Side-chain recognition between a nanobody and HPr

The target was the phosphocarrier protein HPr from Eubacteriales: MYRYETAVKNPTGLHARPASQMTQLCKKFSDNIALVCGTNRVNPKSIISILSAGIKQGTAVTVEVEGENEEAVCMQIVSLIENLTD

The starting nanobody, numbered sequentially along its chain, was: QVQLVESGGGSVQAGGSLRLSCVASGDTPNIYFYGWFRQAPGKEREGVAALDLELGSTYYADSVKGRFTVSLDNAKNTVYLQMNSLKPEDTALYYCAAEYDYLDPSGEKRTYTYWGQGTQVTVSA

Structure prediction before any mutation:
Amino acid sequence: MYRYETAVKNPTGLHARPASQMTQLCKKFSDNIALVCGTNRVNPKSIISILSAGIKQGTAVTVEVEGENEEAVCMQIVSLIENLTD
Amino acid sequence: QVQLVESGGGSVQAGGSLRLSCVASGDTPNIYFYGWFRQAPGKEREGVAALDLELGSTYYADSVKGRFTVSLDNAKNTVYLQMNSLKPEDTALYYCAAEYDYLDPSGEKRTYTYWGQGTQVTVSA
Repeated sequence: MYRYETAVKNPTGLHARPASQMTQLCKKFSDNIALVCGTNRVNPKSIISILSAGIKQGTAVTVEVEGENEEAVCMQIVSLIENLTD
Repeated sequence: QVQLVESGGGSVQAGGSLRLSCVASGDTPNIYFYGWFRQAPGKEREGVAALDLELGSTYYADSVKGRFTVSLDNAKNTVYLQMNSLKPEDTALYYCAAEYDYLDPSGEKRTYTYWGQGTQVTVSA
């Protein structure tokens, strides 16, 4: 398992468009992926799961990936989060 | 610049059906996403169904999959939530939400989420 902590810094957080981008990115991988926000464990392959979590500006997010390419997959997801602008 | 009005809520017995409507007005061509959310008393709001217009995909919470269907009538700018086989656990205030793009005064593209006022669904045993 590879694990990396980051934060959502954009004003609107993981709203529908970045949630959709996240889902489409994560669906490319067979790895097991989770976004961990406090006690809430979110499946980023499900846009409904992301949107239900209400991940807003300032939220600390730990990206967890287990699989064949877990480090490379994790860092792509982290890059998506860290490059959100609105 | 976008407004949403929900309707179609009401009371129904378990096993029944309801169809919720969400009429969008304003800058509707810029809408790229619709969602249905619900909030039961004492609980956090949860996503129920979503329609991603950029991908042409629909999504559902596991708790409603197979029972609820989201659809869009583009001509009427109306999003529907067909709710079948309703259970008491489906009792909640149901909200329609839309995300859309707009240009701010500086010419920068921004994204906004608009929420409707909600429509009550009550399912009795």

Nothing here was measured; every structure and outcome is a computed prediction.

The first design changed Glu99 to Ile and Asp101 to Leu in the nanobody's CDR3. Glu99 had lain against the target's His15 and Ala16, hydrogen bonding to the former and to the backbone of the latter, while Asp101 formed a salt bridge with the target's Arg17. The design scored far below the starting nanobody, which remained the reference. No reliable binding geometry emerged. Neither hydrocarbon side chain could replace the polar bonds, although the loss could not be assigned to either one.

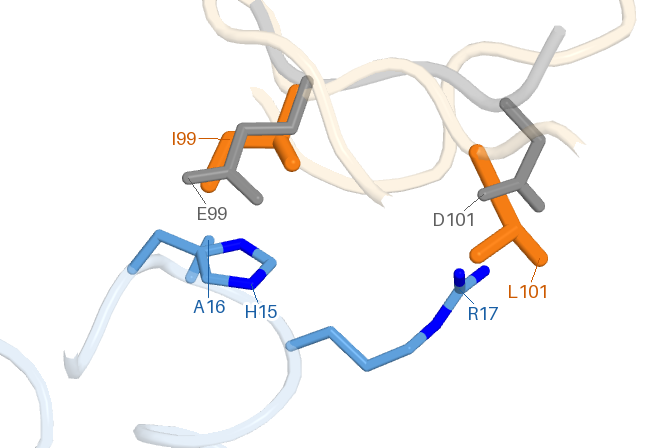
Glu99 to Ile and Asp101 to Leu, overlaid on the reference pose, with old side chains in gray, new ones in orange and the target's His15, Ala16 and Arg17 in blue. Dashes in these pictures mark polar contacts in a single prediction; the description keeps to bonds found in a majority of the models.

The next design combined Tyr32 to Leu in CDR1 with Asp52 to Met in CDR2. Tyr32 had rested against the target's Arg17, and Asp52 had hydrogen bonded to its Ser20. Predicted binding was greatly reduced, and the nanobody could not be placed with confidence. A flat ring beside arginine and a good acceptor for the serine hydroxyl had both gone, and either might have mattered.

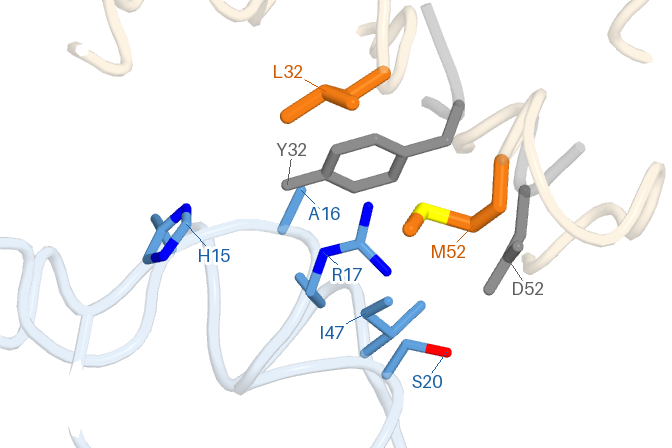
Tyr32 to Leu and Asp52 to Met near the target's His15, Ala16, Arg17, Ser20 and Ile47.

Glu99 to Ser, made alone, shortened the side chain that had bonded to the target's His15 and Ala16. This design scored above the reference and took its place. Ser99 only grazed those residues, but the contacts around it shifted: the nanobody's Tyr32 reached Ala16, and its Thr113 and Trp115 settled against His15 in place of Thr111. The glutamate's hydrogen bonds were evidently dispensable. A small side chain may have let the neighbors fit better while avoiding the cost of burying a charge.

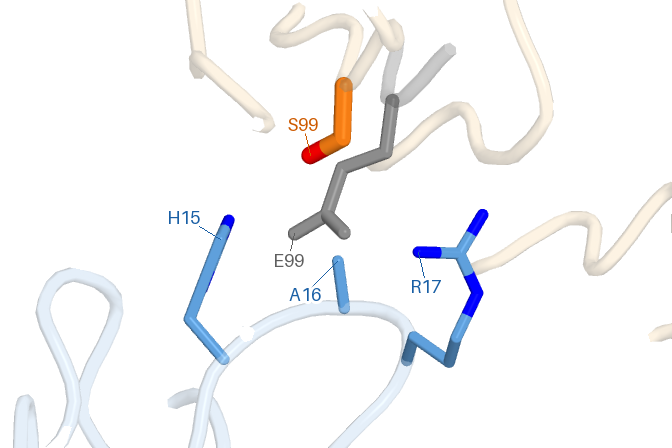
Glu99 to Ser beside the target's His15, Ala16 and Arg17.

With Ser99 carried forward, Glu54 to Asp in CDR2 was paired with Asp101 to Asn. Both original residues had formed salt bridges with the target's Arg17. The pair sharply reduced predicted binding. The nanobody adopted a different pose, in which Asp54 formed a salt bridge with the target's Lys28 and Asn101 only brushed that lysine. Shortening one acid and neutralizing the other probably weakened the hold on Arg17 that had oriented the complex.

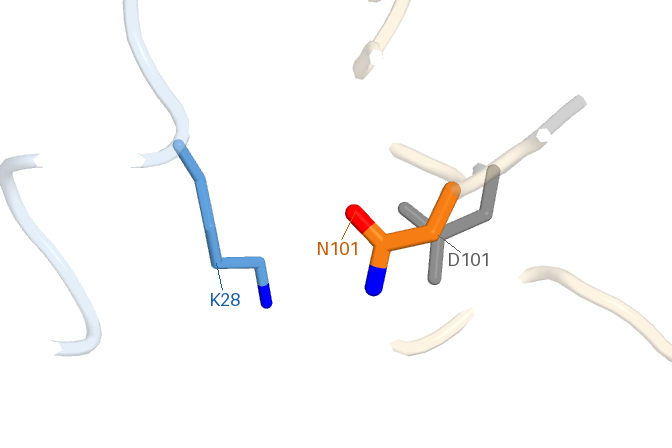
Asp101 to Asn near the target's Lys28, with the reference nanobody overlaid on the new pose.

Another design changed Asp101 to Trp and Thr113 to Leu, replacing a salt-bridge partner of the target's Arg17 and a CDR3 residue that lay against its His15. It scored well below the reference and yielded no dependable pose. Tryptophan can stack on arginine but cannot balance its charge. That was one plausible cause, with the larger side chain at 113 another.

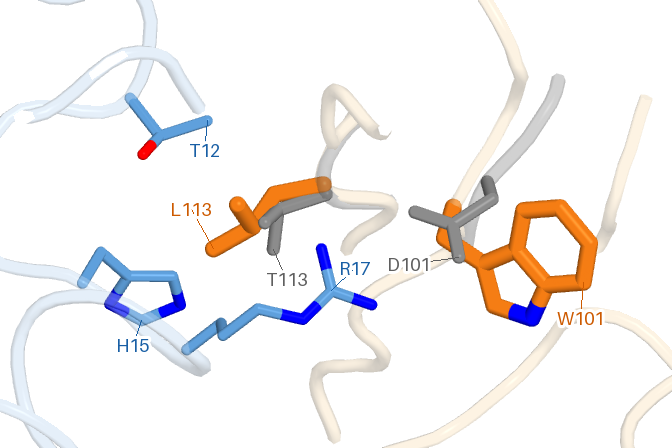
Asp101 to Trp and Thr113 to Leu, overlaid on the reference pose, near the target's Thr12, His15 and Arg17.

Phe33 to Leu in CDR1 was then tried together with Ser99 to Thr. Phe33 had covered the target's Ala16, Ile47 and Leu51, whereas Ser99 made only glancing contact with His15 and Ala16. A large reduction in predicted binding followed, with no convincing arrangement of the complex. Leucine may have covered the nonpolar patch less fully, and threonine's extra methyl group may have crowded a tight site.

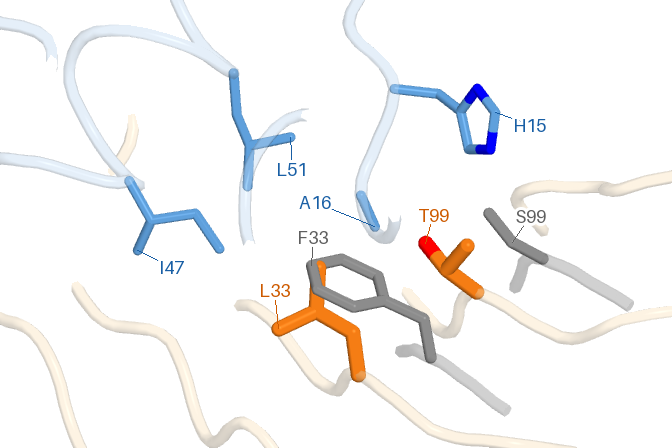
Phe33 to Leu and Ser99 to Thr among the target's His15, Ala16, Ile47 and Leu51.

Tyr32 to Phe and Asp101 to Phe came next. The tyrosine had lain against the target's Ala16 and Arg17, and the aspartate had paired with that arginine. This design fell far below the reference, and its position on the target was uncertain. Since the first mutation removed only a hydroxyl and the second a salt bridge, the second seemed the likelier cause.

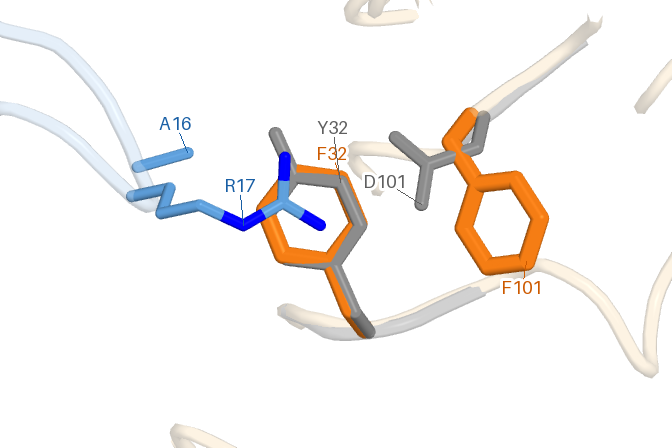
Tyr32 to Phe and Asp101 to Phe, overlaid on the reference pose, beside the target's Ala16 and Arg17.

Phe33 to Leu was also made alone, removing the ring that spanned the target's Ala16, Ile47 and Leu51. Predicted binding was reduced. Of these partners Leu33 kept only Ile47, and the interface rearranged. The nanobody's Tyr32 and Glu54 gained hydrogen bonds to the target's Arg17 backbone and Gln24, respectively, and its Tyr59 met Thr23. However, Asp52 lost its bond to Ser20, and Thr113 and Trp115 left His15. The breadth of the ring apparently helped to seat the whole nanobody. The milder loss here also suggested that Thr99 had added to the damage in the earlier pair.

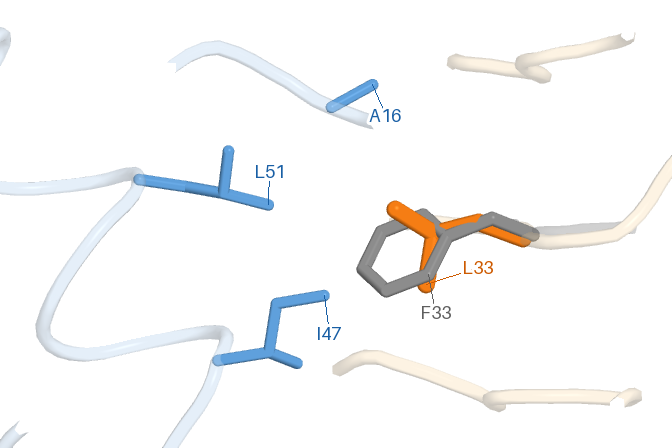
Phe33 to Leu near the target's Ala16, Ile47 and Leu51, with the reference nanobody overlaid on the new pose.

A further design joined Tyr32 to Phe with Thr113 to Asn. The old residues had touched the target's Ala16 and Arg17, and its His15, respectively. Predicted binding improved, and this design became the reference. Both new side chains kept those partners, while the nanobody's Phe33 lost contact with Ile47. The contacts did not explain the gain or show which mutation supplied it. Phe32 was at least tolerated, which pointed further to Phe101 as the cause of the earlier loss.

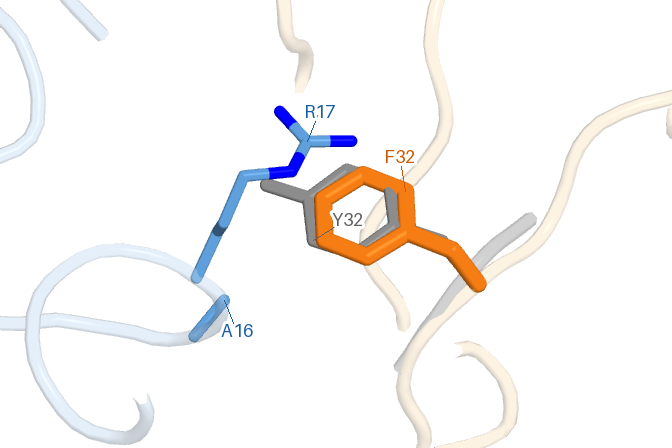
Tyr32 to Phe against the target's Ala16 and Arg17.

On this background, Tyr102 to Val and Tyr112 to Glu altered CDR3 positions that had no steady contact with the target. The design scored above the reference, and both mutations were carried forward. Neither new residue made a lasting contact either. An indirect effect on loop shape or overall charge was possible, but the interface offered no explanation.

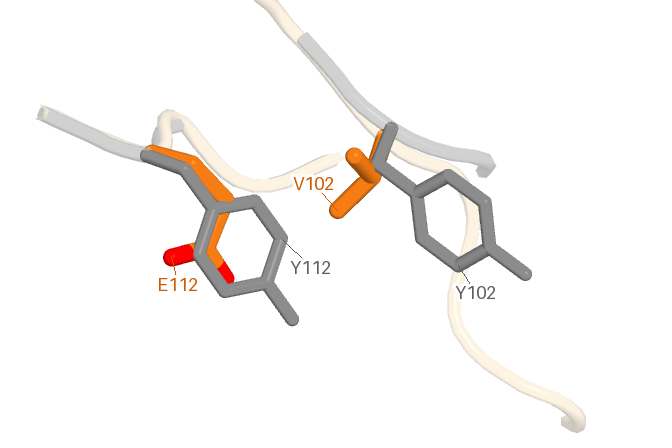
Tyr102 to Val and Tyr112 to Glu, with no target residue close enough to be drawn.

Ala50 to Gln lengthened a CDR2 side chain that had lightly touched the target's Ile48 and Leu51. Predicted binding was strongly reduced, and no pose could be trusted. The alanine's slight contact need not have meant spare room: glutamine probably crowded the site and brought a polar amide up against hydrocarbon.

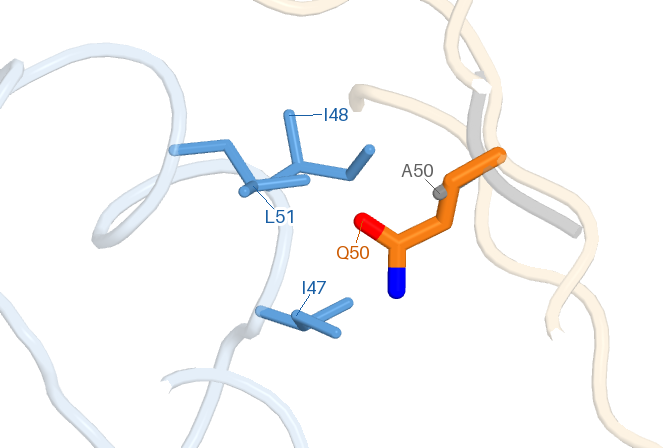
Ala50 to Gln, overlaid on the reference pose, near the target's Ile47, Ile48 and Leu51.

Asp52 to Gly removed the side chain that hydrogen bonded to the target's Ser20. The result scored far below the reference, without a well-defined complex. Because glycine adds no bulk, the likely cause was the missing bond, perhaps together with a more flexible CDR2.

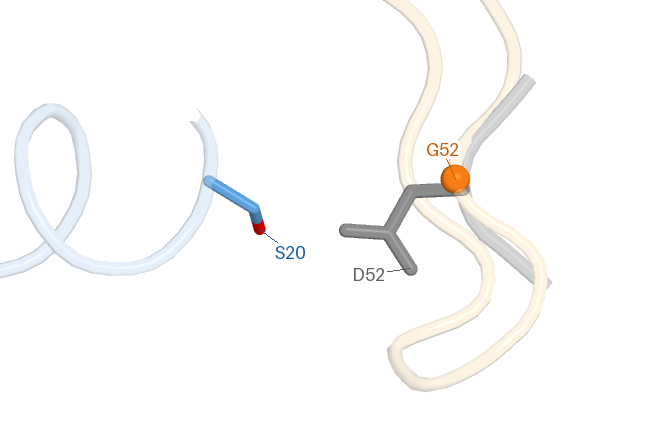
Asp52 to Gly opposite the target's Ser20.

Asp101 to Leu, now made alone, replaced the acid paired with the target's Arg17 by a nonpolar residue of similar shape. It greatly reduced predicted binding and left the pose unresolved. Every design lacking Asp101 had fared badly, whether it carried Leu, Asn, Trp or Phe, and this single mutation gave the clearest evidence that the negative charge mattered.

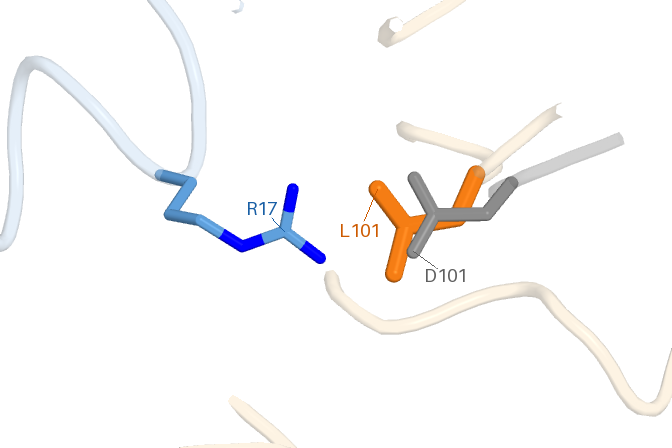
Asp101 to Leu, overlaid on the reference pose, beside the target's Arg17.

Tyr59 to Phe in CDR2 was combined with Thr111 to Tyr in CDR3. Tyr59 had rested on the target's Ile47 and Ile48; in the current reference, Thr111 touched its Thr12 and hydrogen bonded to Arg17. The design scored far below the reference. Yet Phe59 kept both isoleucines, and Tyr111 lay against the target's Thr12, Arg17, Pro18 and Asp86, hydrogen bonding to Thr12 and the His15 backbone. The nanobody's Lys109 also no longer sat near the like charge of Arg17. These contacts did not readily explain the loss. The vanished hydrogen bond to Arg17 may have contributed, but the missing hydroxyl at 59 could not be excluded.

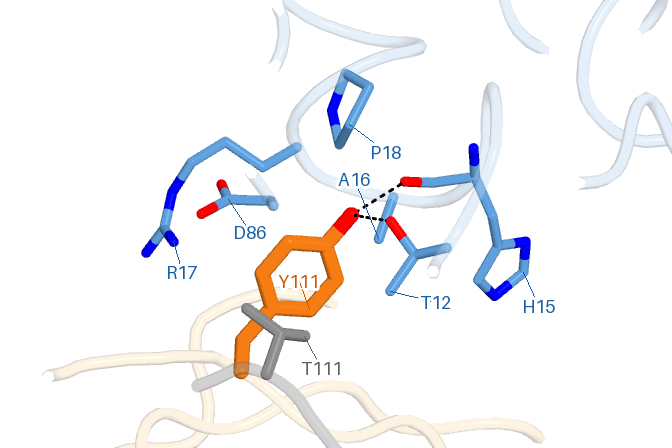
Thr111 to Tyr among the target's Thr12, His15, Ala16, Arg17, Pro18 and Asp86.

Phe33 to Met and Ala50 to Tyr changed residues that shared the target's Leu51, with Phe33 also covering Ala16 and Ala50 grazing Ile48. Predicted binding was much reduced, and no credible pose was found. Although the mutations were not separated, the result fitted earlier signs that position 33 needed its ring and position 50 had little room.

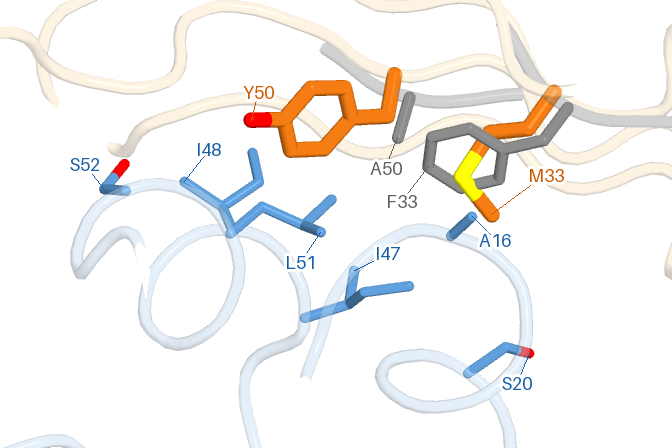
Phe33 to Met and Ala50 to Tyr near the target's Ala16, Ser20, Ile47, Ile48, Leu51 and Ser52.

Phe32 to Tyr restored the hydroxyl to the ring lying against the target's Ala16 and Arg17. Predicted binding was essentially unchanged, and the reference kept Phe32. Tyrosine made the same contacts, though the nanobody's Thr111 and Asn113 lost touch with the target's Thr12 and His15, and its Asp101 came near the like charge of the target's Asp86. The hydroxyl seemed to matter little, hinting that Asn113 had supplied the earlier gain, although the background had since changed.

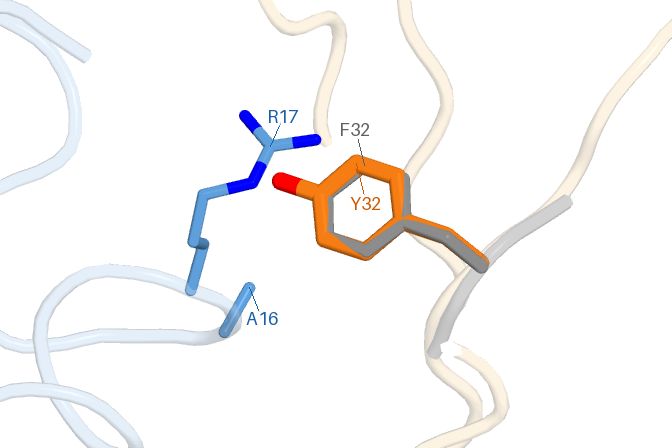
Phe32 to Tyr beside the target's Ala16 and Arg17.

Phe32 to Pro and Asp52 to Trp together replaced the ring on the target's Ala16 and Arg17 and the hydrogen-bond partner of its Ser20. This design scored far below the reference and had no reliable pose. Proline may have distorted CDR1, and tryptophan, like methionine and glycine before it, could not reproduce the aspartate's bonding.

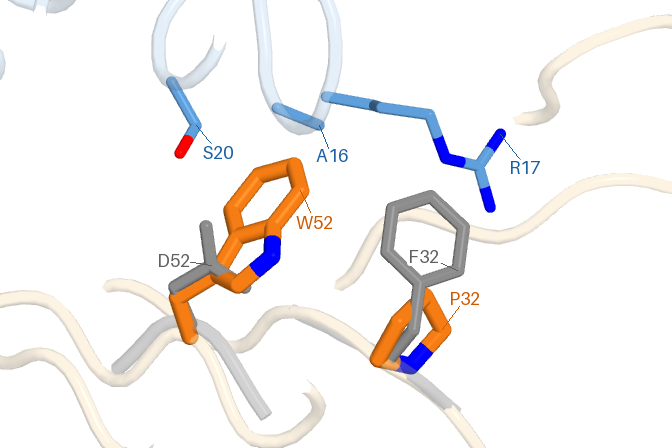
Phe32 to Pro and Asp52 to Trp, overlaid on the reference pose, near the target's Ala16, Arg17 and Ser20.

Phe32 to Leu alone exchanged the ring against the target's Ala16 and Arg17 for a branched aliphatic group. Predicted binding was severely reduced, and the nanobody could not be confidently positioned. With Phe and Tyr nearly interchangeable, hydrophobicity alone appeared insufficient; a flat aromatic face probably suited the planar, charged end of arginine.

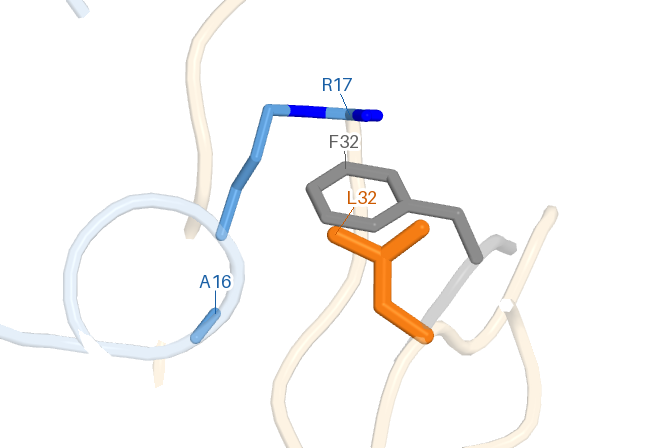
Phe32 to Leu beside the target's Ala16 and Arg17.

The best design overall carried Tyr32 to Phe, Glu99 to Ser, Tyr102 to Val, Tyr112 to Glu and Thr113 to Asn. It scored far above the starting nanobody, and its interface was predicted with confidence.

Its sequence was: QVQLVESGGGSVQAGGSLRLSCVASGDTPNIFFYGWFRQAPGKEREGVAALDLELGSTYYADSVKGRFTVSLDNAKNTVYLQMNSLKPEDTALYYCAASYDVLDPSGEKRTENYWGQGTQVTVSA

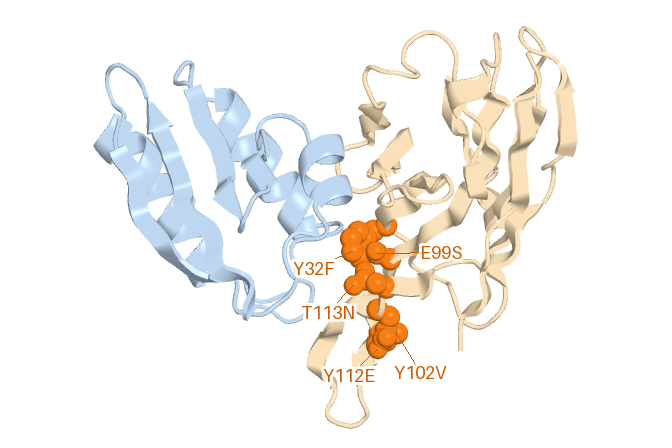
The final complex, with the target in pale blue, the nanobody in pale orange and the side chains that differ from the start as orange spheres.

Taken together, the predictions favored a binder built around the target's Arg17, with an acid at 101 and an aromatic ring at 32. The nanobody's Glu54 and Thr111 also bonded to that arginine, though neither was varied alone. The target's Ser20 was best served by Asp52. Its nonpolar patch of Ala16, Ile47, Ile48 and Leu51 favored the nanobody's Phe33 and a small residue at 50, supported by Tyr59 and the framework's Phe37. Beside the target's His15, a small serine at 99 was preferred, with Asn113 and Trp115 resting on the histidine. The nanobody's Leu55 against Gln24 and its Gly47 backbone bond to Ser52 persisted but went untested, while Val102 and Glu112 were favored as a pair without steady contact.

The predictions argued against removing the acids at 52 and 101, trading the rings at 32 and 33 for aliphatic chains, and adding bulk at 50 or, less certainly, at 99 and 111. More contacts were no guarantee of better predicted binding, which seemed to depend on matching charge and shape at each position.